# Substitutions in an antibody Fv against a DUF7660 family protein

A glutamate closes the target sequence, placing a negative charge directly after a histidine and a tyrosine. The target was a DUF7660 family protein from Alteromonadales, and the binder was an antibody Fv. All structures and binding effects here were inferred by computation, not observed.

Target sequence: MNKPSVNSKSELLSLIKSLSSENPDSWENKTASDFVEALGAWLNDADGYYKNFNLAVGADTPSWQLFADAIQAARHYE

Starting Fv: VH: EVQLQQFGAELVKPGASVKISCKASGYEITSLSMDWVKQSHGKSLEWIGDIFEGIFFEVYNQKFKGKATLTVDKSSSTAYMELRSLTSEDTAIYYCARLRKKRGYHWGQGTSVTVSS VL: DIVMTQSPSSLSVSAGEKVTMSCKSSQSLLGFKRNRIRLAWYQQKPGQPPKLLISGAKTQASGVPDRFTGSGSGTDFTLTISSVQAEDLAVYYCQNQWKFPYTFGAGTKLELK

Here is the predicted structure of the unmutated complex.
Amino acid sequence: MNKPSVNSKSELLSLIKSLSSENPDSWENKTASDFVEALGAWLNDADGYYKNFNLAVGADTPSWQLFADAIQAARHYE
Amino acid sequence: EVQLQQFGAELVKPGASVKISCKASGYEITSLSMDWVKQSHGKSLEWIGDIFEGIFFEVYNQKFKGKATLTVDKSSSTAYMELRSLTSEDTAIYYCARLRKKRGYHWGQGTSVTVSS
Amino acid sequence: DIVMTQSPSSLSVSAGEKVTMSCKSSQSLLGFKRNRIRLAWYQQKPGQPPKLLISGAKTQASGVPDRFTGSGSGTDFTLTISSVQAEDLAVYYCQNQWKFPYTFGAGTKLELK
């Protein structure tokens, strides 16, 4: 599985611009409250992912990639 | 309506690999997660891992890391699990499942894998 | 890993009796919302895949008879069948849905006399 990398503030902002232009009716988590809960749920599960693949990005260390992964997941994650 | 369709049975030799399919219908397969579960005959359920293709997420129970590989093919709406280096301990029924509340919980009917010389 | 411990391992009861079975987790299964409990109960009849009975520790799944109820908190959970029927012959599993790996209990087998 080849995940796009996000390694800078400008790359993260470009991603957010793209996400903010999506139709919110296409998201499973349509309210701000649901989205925030989904961020927490994904971050809670994320340790297994990053450790599992020996990625440089970890769920316990802030990074542009972790932020990008979390906001993309929060649209749909349970 | 969400449906998960698994196929029959696999008879395989020790040391070989097997790739088990799970066809999803009623939703876009890359938009939700898919779990895989092992059940050895007469034994409890073991969670193998979860794949959520649309967000590039996949995670394995440490017990199955190196044994199982999860993939999704969007064009055929099919999830796959490959089991490698098979031994008699891999003989079991393998389920794909939606183990999350959105769009409901669903289980495939299971694929029986028998590892025999 | 969150260890899920079910007891008893088996029960033998007569039709019409009340059945209670236990599931205990080694860690709290409360989610980020104070009232969100990440526990599921499944029924597995012979030769069939598991079927969801209870989600969120207490929420009865669609189509599940009212005689099945879930209760409990944090780490201690109970599945109750108020009046057992012949079709309830199955193994009952609880599952942690809070943290990966999503571990299952060993099951409680319900047999009818």
């Amino acid at each position: 599985m080849n995940k796009p990398s996000v390694n800078s503030k400008s790359e993260l902002l470009s991603l957010i611009k793209s996400l903010s232009s999506e139709n919110p009716d296409s998201w499973e988590n349509k309210t701000a409250s649901d989205f925030v809960e989904a961020l927490g749920a994904w971050l809670n599960d994320a340790d297994g992912y990053y450790k599992n693949f020996n990625l440089a990005v970890g769920a316990d260390t802030p990074s542009w990639q972790l932020f990008a992964d979390a906001i993309q997941a929060a649209r749909h994650y349970e | 309506e969400v449906q998960l369709q698994q196929f029959g049975a696999e008879l395989v030799k020790p040391g070989a690999s097997v790739k088990i399919s799970c066809k999803a219908s009623g939703y876009e397969i890359t938009s939700l997660s898919m779990d895989w579960v092992k059940q050895s005959h007469g034994k409890s359920l073991e969670w193998i891992g979860d794949i959520f293709e649309g967000i590039f997420f996949e995670v394995y129970n440490q017990k199955f890391k190196g044994k199982a590989t999860l993939t999704v093919d969007k064009s055929s709406s099919t999830a796959y699990m490959e089991l490698r280096s098979l031994t008699s301990e891999d003989t079991a029924i393998y389920y794909c499942a939606r183990l999350r509340k959105k769009r409901g919980y669903h289980w495939g009917q299971g694929t029986s894998v028998t590892v025999s010389s | 890993d969150i260890v899920m411990t079910q007891s008893p391992s088996s029960l033998s009861v007569s039709a019409g009796e009340k059945v209670t079975m236990s599931c205990k987790s080694s860690q709290s299964l409360l989610g980020f919302k104070r009232n969100r409990i990440r526990l599921a109960w499944y029924q597995q009849k012979p030769g069939q895949p598991p079927k969801l009975l209870i989600s969120g520790a207490k929420t009865q799944a669609s189509g599940v008879p009212d005689r099945f109820t879930g209760s409990g908190s944090g780490t201690d959970f109970t599945l109750t069948i108020s009046s057992v029927q012949a079709e309830d012959l199955a193994v009952y599993y609880c599952q942690n849905q809070w943290k990966f790996p999503y571990t299952f209990g060993a099951g409680t087998k319900l047999e009818l006399k």

HC and LC mark the binder's heavy and light chains, each numbered sequentially rather than by an antibody scheme. Residues without a chain label belong to the target.

In the starting model, the second HC loop lay against Met1 through Pro4, Trp42 and Tyr49, while the basic third HC loop gathered around Glu78. The LC covered the helical stretch from Glu37 to Asp45. Each step was compared with the working design, meaning the best one up to that point.

## Step 1: HC E53K, V59F, R98W and LC F32Y

Introduced into the starting design, these substitutions produced a large predicted loss in binding. HC Arg98 had formed a salt bridge with Glu78, which tryptophan cannot do, and HC Val59 had rested on Gly48. The variant could not be placed reliably, so the cause stayed uncertain.

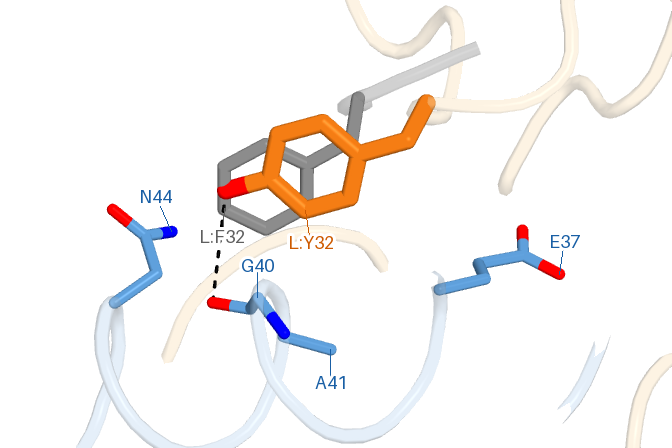
LC F32Y, with the old side chain in gray, the new one in orange, and target Glu37, Gly40, Ala41 and Asn44 in blue. Only one of the repeated predictions is pictured each time, with dashes for its possible hydrogen bonds; some don't hold up in repeat predictions, and the text doesn't count them.

## Step 2: HC I55D and LC K99N

With this pair applied, predicted binding was sharply reduced. HC Ile55 had sat against Ala73, and LC Lys99 against Asn44. No dependable pose emerged, though putting a carboxylate into a nonpolar contact could plausibly have been costly.

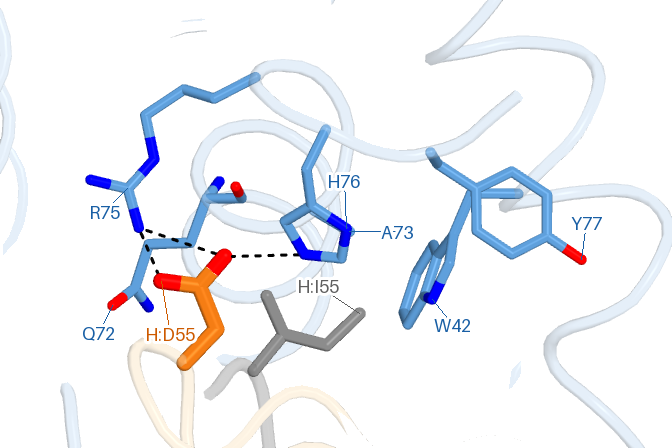
HC I55D near target Trp42, Gln72, Ala73 and His76.

## Step 3: HC L32I, F57L, E58D and LC F100V

Modelled binding after these substitutions was reduced. They removed the HC Phe57 ring from Trp42 and Tyr49, and the LC Phe100 ring from Asp45. The model was too uncertain to show what the smaller replacements did.

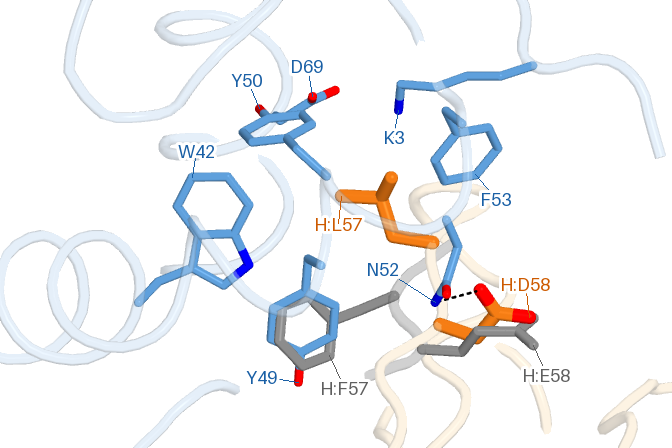
HC F57L and E58D with target Trp42, Tyr49 and Phe53.

## Step 4: HC F56Y, R100E and LC F100T, Y102N

This set seemed to leave predicted affinity about where it was, and it was not carried forward. HC Tyr56 still covered Met1 through Pro4. HC Glu100 lost the arginine's hydrogen bond to Tyr77, while LC Thr100 bonded to Asp45 as LC Asn102 let go of it. Gains and losses may have cancelled.

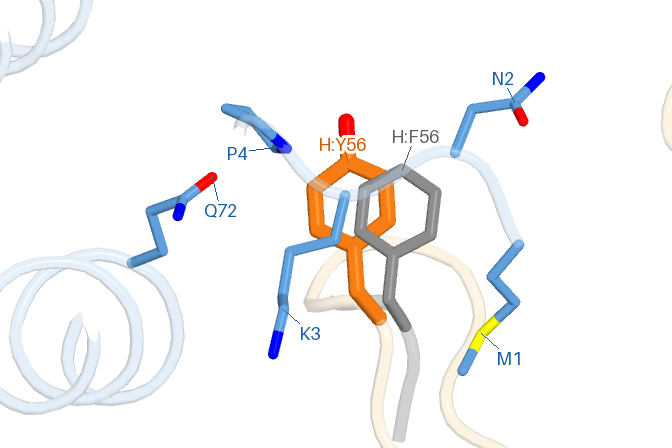
HC F56Y beside target Met1 through Pro4 and Gln72.

## Step 5: HC I55T, R98F, K102R and LC R38T

The computed verdict on this combination was weaker binding than the working design. HC Arg98, HC Lys102 and LC Arg38 had all made polar contacts with Glu78. Removing two positive charges there may have hurt, but no trustworthy pose was available to check.

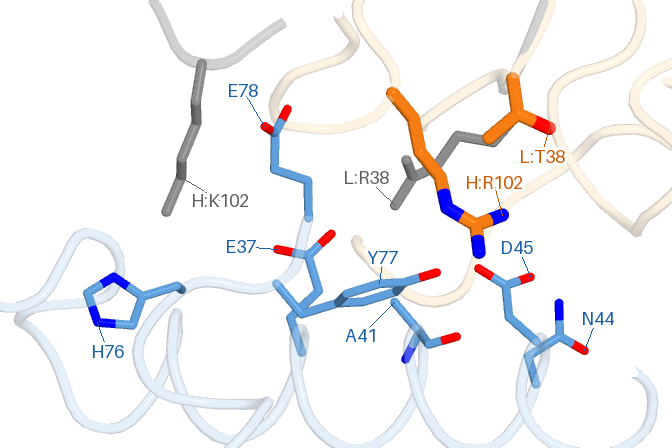
HC K102R and LC R38T, laid onto the earlier design's pose, near target Glu37, Asp45 and Glu78.

## Step 6: HC S31R and F57P

Binding-wise, this variant was predicted to be severely impaired. HC Ser31 had only grazed His76, whereas HC Phe57 had leaned on Trp42 and Tyr49. Proline removes that aromatic surface and constrains the backbone, a possible explanation that the unresolved pose could not confirm.

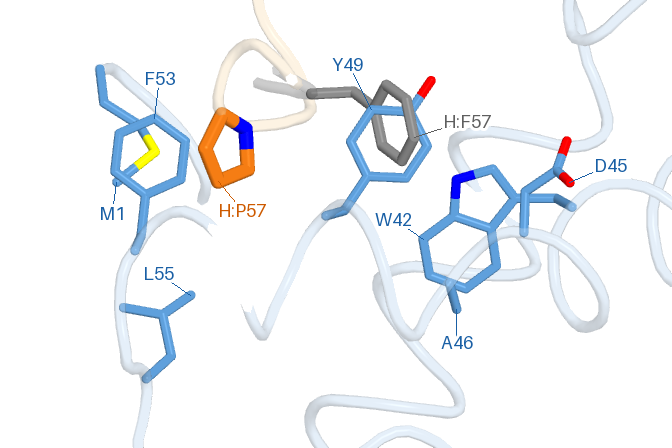
HC F57P with target Trp42, Asp45, Ala46 and Tyr49.

## Step 7: HC F56S and LC R38L

Introduced into the working design, this pair produced a loss in computed binding. HC Phe56 had covered Met1 through Pro4, and LC Arg38 had hydrogen-bonded to the Glu78 backbone. Serine offers little surface and leucine no side-chain donor, although their new contacts could not be established.

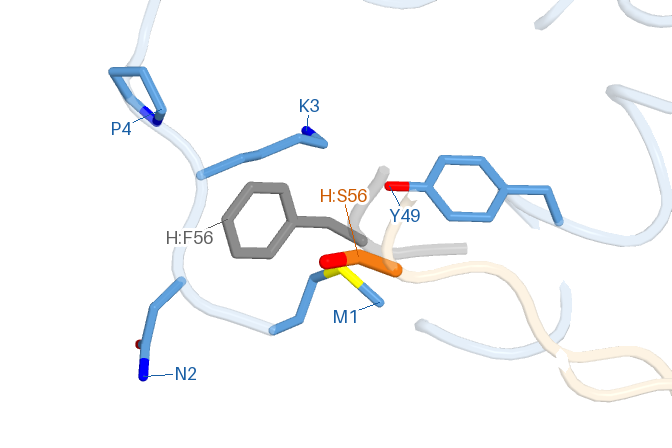
HC F56S beside target Met1 through Pro4 and Tyr49.

## Step 8: HC S31G, R100W, R103E and LC K99G

With these applied, binding was expected to be reduced. HC Trp100 only brushed Glu28 and Glu78, lacking the arginine's bond to Tyr77, and LC Gly99 lost touch with Asn44. The HC Arg98 salt bridge also disappeared. Shedding positive charge probably suited this acidic surface poorly, although step 4 had tolerated a reversal at HC position 100.

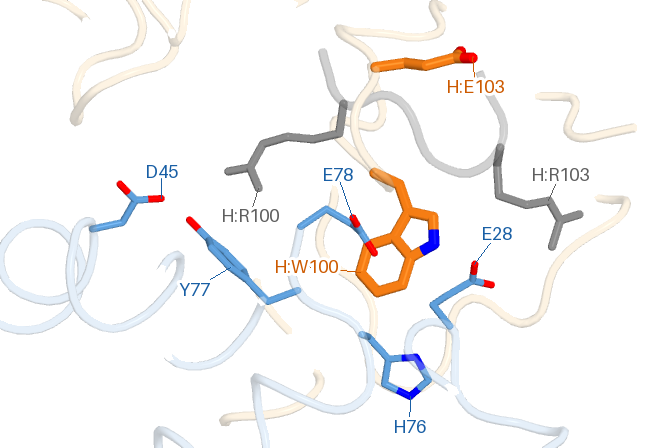
HC R100W and R103E with target Glu28, Tyr77 and Glu78.

## Step 9: HC F56W, F57Y and LC F32Y, F100W

Predicted binding after these aromatic swaps was reduced. Yet HC Trp56 additionally reached Gln72, HC Tyr57 reached Tyr77, LC Tyr32 bonded to the Gly40 backbone, and LC Trp100 spread onto Gly48 and Tyr49. Other contacts slipped, including HC Phe52 on Tyr77, but the contacts did not clearly explain the result.

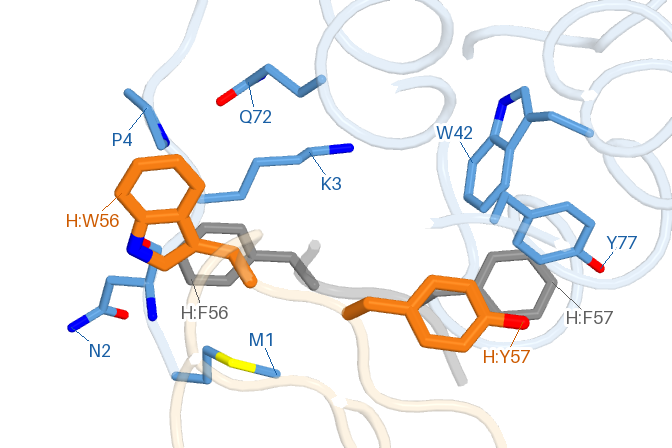
HC F56W and F57Y with target Met1 through Pro4, Trp42, Gln72 and Tyr77.

## Step 10: HC F57Q and LC F32K, K33F, W98N

These substitutions left predicted affinity far higher, and the variant became the working design. HC Gln57 hydrogen-bonded to Trp42 while staying against Tyr49. LC Phe33 gave up the lysine's salt bridge to Glu37 but lay across Glu37, Gly40, Ala41 and Asn44, taking over the patch LC Phe32 had covered. LC Lys32 and LC Asn98 made only glancing contacts.

Glycine and alanine leave a flat helix surface that can seat a ring, and a glutamine amide can accept a bond from the tryptophan NH. Either could have helped, but neither was tested alone.

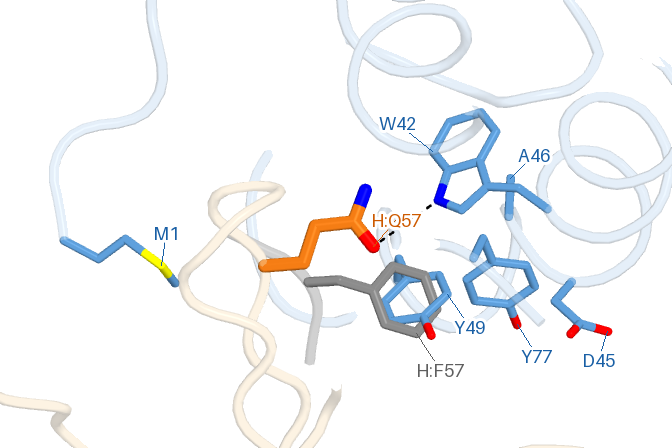
HC F57Q with target Trp42, Tyr49 and Tyr77.

## Step 11: HC F56D and E58A

The computed verdict on this pair was much weaker binding than the new working design. HC Phe56 had spanned Met1 through Pro4 plus Gln72, whereas aspartate kept only Met1. HC Ala58 largely withdrew from Met1 and Phe53. Uncovering the start of the target chain was a likely cost.

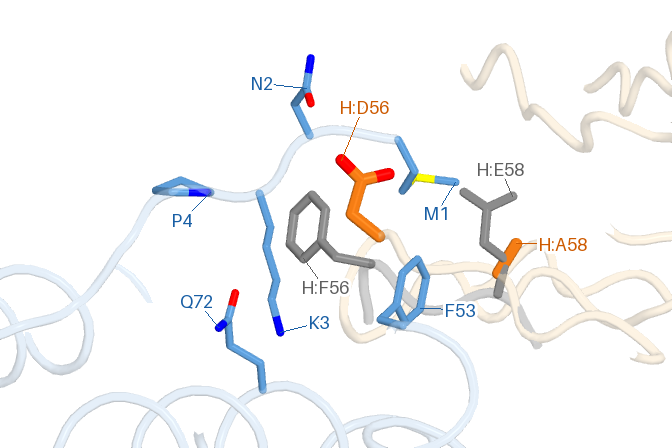
HC F56D and E58A with target Met1 through Pro4, Phe53 and Gln72.

## Step 12: HC Q57N, R100Y and LC F33N, R34F

Binding-wise, this variant was heavily impaired in the prediction. The pose shifted, and the shorter HC Asn57 met Phe53 instead of bonding to Trp42. LC Asn33 retained only Gly40, while LC Phe34 lost the arginine's salt bridge to Glu37 and its bond to the Glu78 backbone. Any of these losses could have mattered.

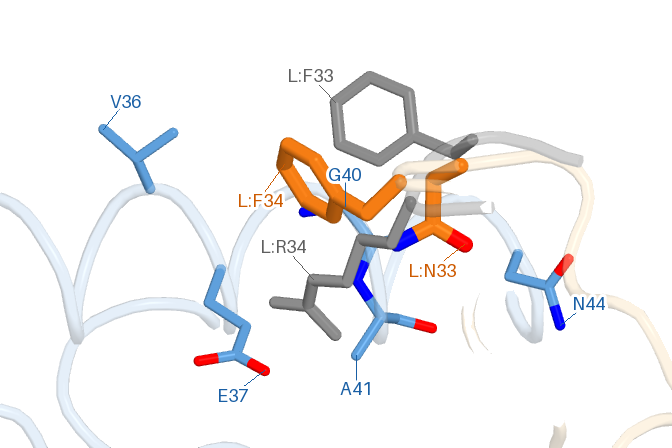
LC F33N and R34F, with the old binder laid onto the new pose, near target Val36, Glu37 and Gly40.

## Step 13: HC F56V, V59M, R103H and LC R34Y

Introduced into the working design, this set produced a large loss in modelled binding. HC Val56 reached only Met1 and Lys3. Salt bridges from HC Arg103 to Glu28 and from LC Arg34 to Glu37 went with the arginines. New contacts, including HC Met59 on Gly48, apparently did not compensate.

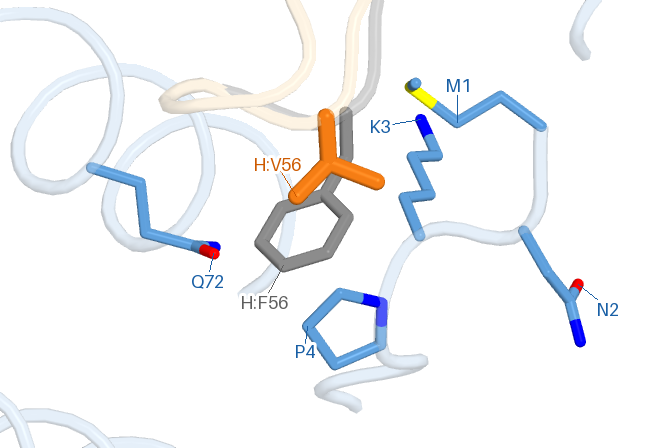
HC F56V beside target Met1 through Pro4 and Gln72.

## Step 14: HC Q57R and R98K

With both applied, predicted binding was greatly reduced. HC Arg57 stayed on Tyr49 but lost the Trp42 hydrogen bond, consistent with arginine's side chain being a donor rather than an acceptor. HC Lys98 kept its charge but no longer paired with Glu78. The two effects could not be separated.

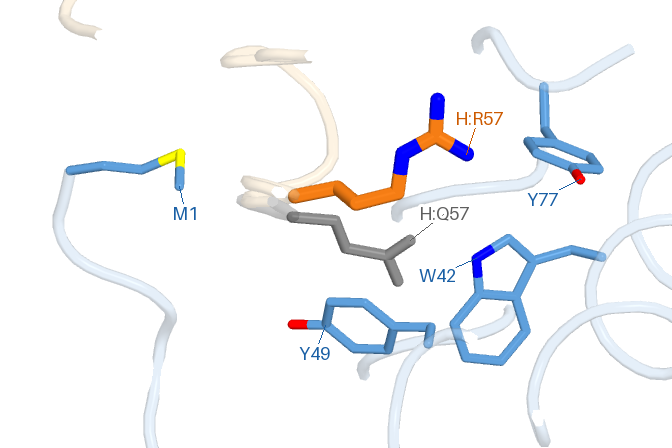
HC Q57R with target Met1, Trp42, Tyr49 and Tyr77.

## Step 15: HC G54L, E58W, R103H and LC F33Q

Computed binding after these substitutions was much reduced. LC Gln33 touched only Gly40 of the patch the ring had covered, HC Trp58 lost Met1, and HC His103 lost the Glu28 salt bridge. Together, these probably outweighed the new contact between HC Leu54 and His76.

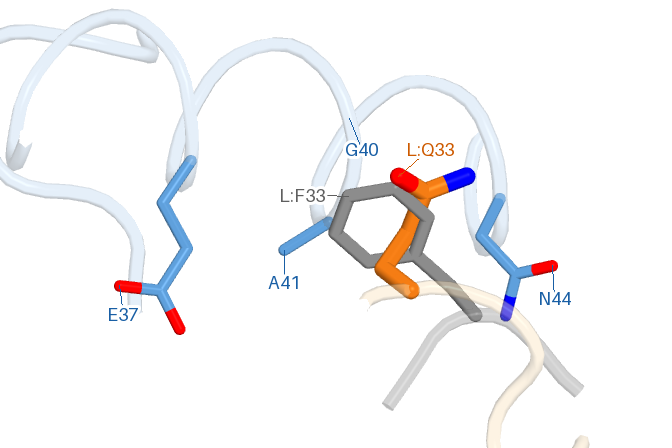
LC F33Q with target Glu37, Gly40, Ala41 and Asn44.

## Step 16: HC G54A and K101R

This pair left predicted affinity higher, and both substitutions joined the working design. HC Ala54 kept the backbone bond to Arg75 and added contact with His76. Where HC Lys101 had hardly reached Glu78, arginine hydrogen-bonded to Tyr49 and Tyr77 and, through its backbone, to Glu78. Its broad guanidinium group plausibly suited bridging the tyrosines, though the credit could not be divided. Nearby, HC Arg100 gained salt bridges to Glu28 and Glu78 as HC Arg98 lost its own.

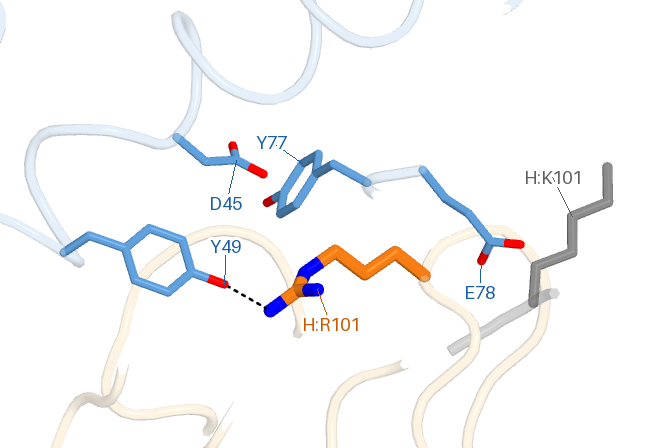
HC K101R, with the old binder laid onto the new pose, near target Asp45, Tyr49, Tyr77 and Glu78.

## Step 17: HC S33D, D50M, I55L and K102R

The computed verdict here was far weaker binding than the updated working design. HC Leu55 traded Gln72 and His76 for Trp42, Phe53 and Asp69 in a shifted pose. HC Arg102 gained hydrogen bonds, while HC Asp33 and HC Met50 made little or no contact. The shift may have been the problem, since HC Ser31 lost its bond to His76 and HC Leu32 left Glu28.

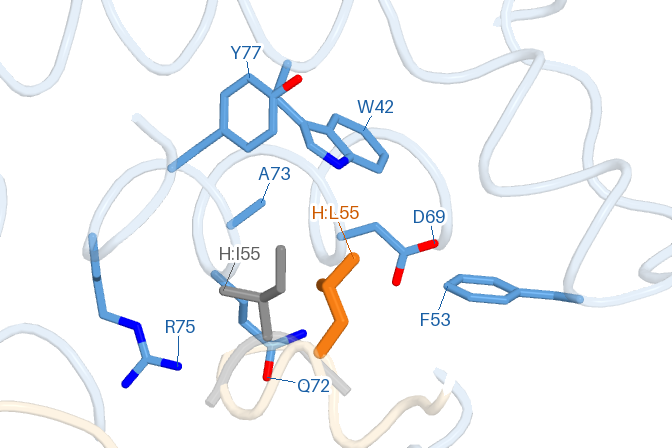
HC I55L with target Trp42, Phe53, Asp69, Gln72 and Ala73.

## Step 18: HC F56D, Q57M, E58A and LC Q97L

Binding-wise, this variant was predicted to be strongly impaired. The pose moved, HC Asp56 held only Lys3, and HC Ala58 merely skimmed Met1. HC Met57 found other neighbours but lost the Trp42 bond. LC position 97 made no lasting contact before or after, which pointed tentatively to the HC substitutions.

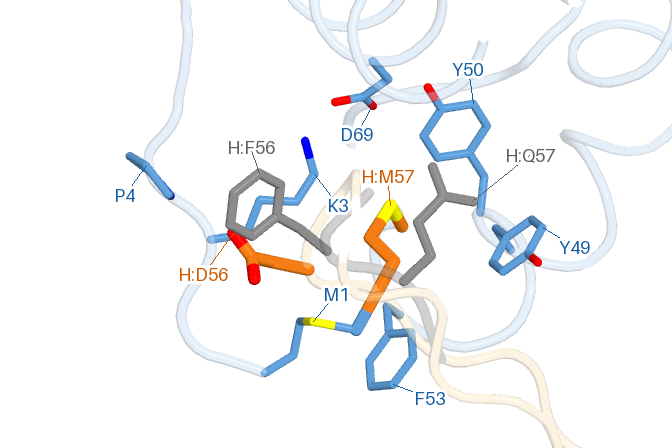
HC Q57M and F56D with target Lys3, Tyr49, Tyr50 and Phe53.

## The resulting design

The best design came from step 16 and was predicted to bind far better than the start. It carried HC G54A, F57Q and K101R with LC F32K, K33F and W98N, and its interface was modelled with confidence.

Final Fv: VH: EVQLQQFGAELVKPGASVKISCKASGYEITSLSMDWVKQSHGKSLEWIGDIFEAIFQEVYNQKFKGKATLTVDKSSSTAYMELRSLTSEDTAIYYCARLRRKRGYHWGQGTSVTVSS VL: DIVMTQSPSSLSVSAGEKVTMSCKSSQSLLGKFRNRIRLAWYQQKPGQPPKLLISGAKTQASGVPDRFTGSGSGTDFTLTISSVQAEDLAVYYCQNQNKFPYTFGAGTKLELK

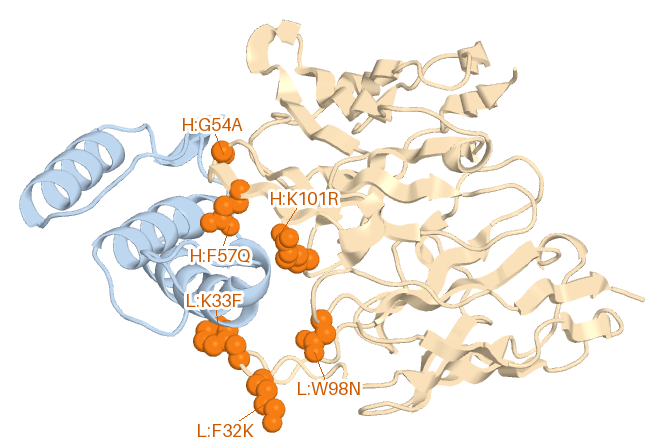
The whole final complex, with the target in pale blue, the binder in pale orange, and side chains that differ from the start as orange spheres.

## What this target wants from a binder

Every step combined substitutions, so preferences at single positions remained inferences. In the second HC loop, the predictions favored a small residue at 54 beside Arg75 and His76, isoleucine at 55 against Ala73, and phenylalanine at 56 across Met1 through Pro4, with tyrosine apparently tolerated. At HC position 57 they favored glutamine, which could hydrogen-bond to Trp42 while resting on Tyr49.

Around the acidic residues, they favored arginines: HC Arg100 between Glu28 and Glu78, HC Arg101 linking Tyr49, Tyr77 and Glu78, LC Arg34 at Glu37, and LC Arg38 at Asp45. Over the flat patch at Gly40 and Ala41, they favored the ring of LC Phe33.

The predictions disfavored combinations that put small or acidic residues at HC position 56, replaced HC Ile55 or HC Gln57, placed an amide at LC position 33, or removed LC Arg34. Simply enlarging the aromatic side chains did not improve predicted binding either, even when they touched more of the target.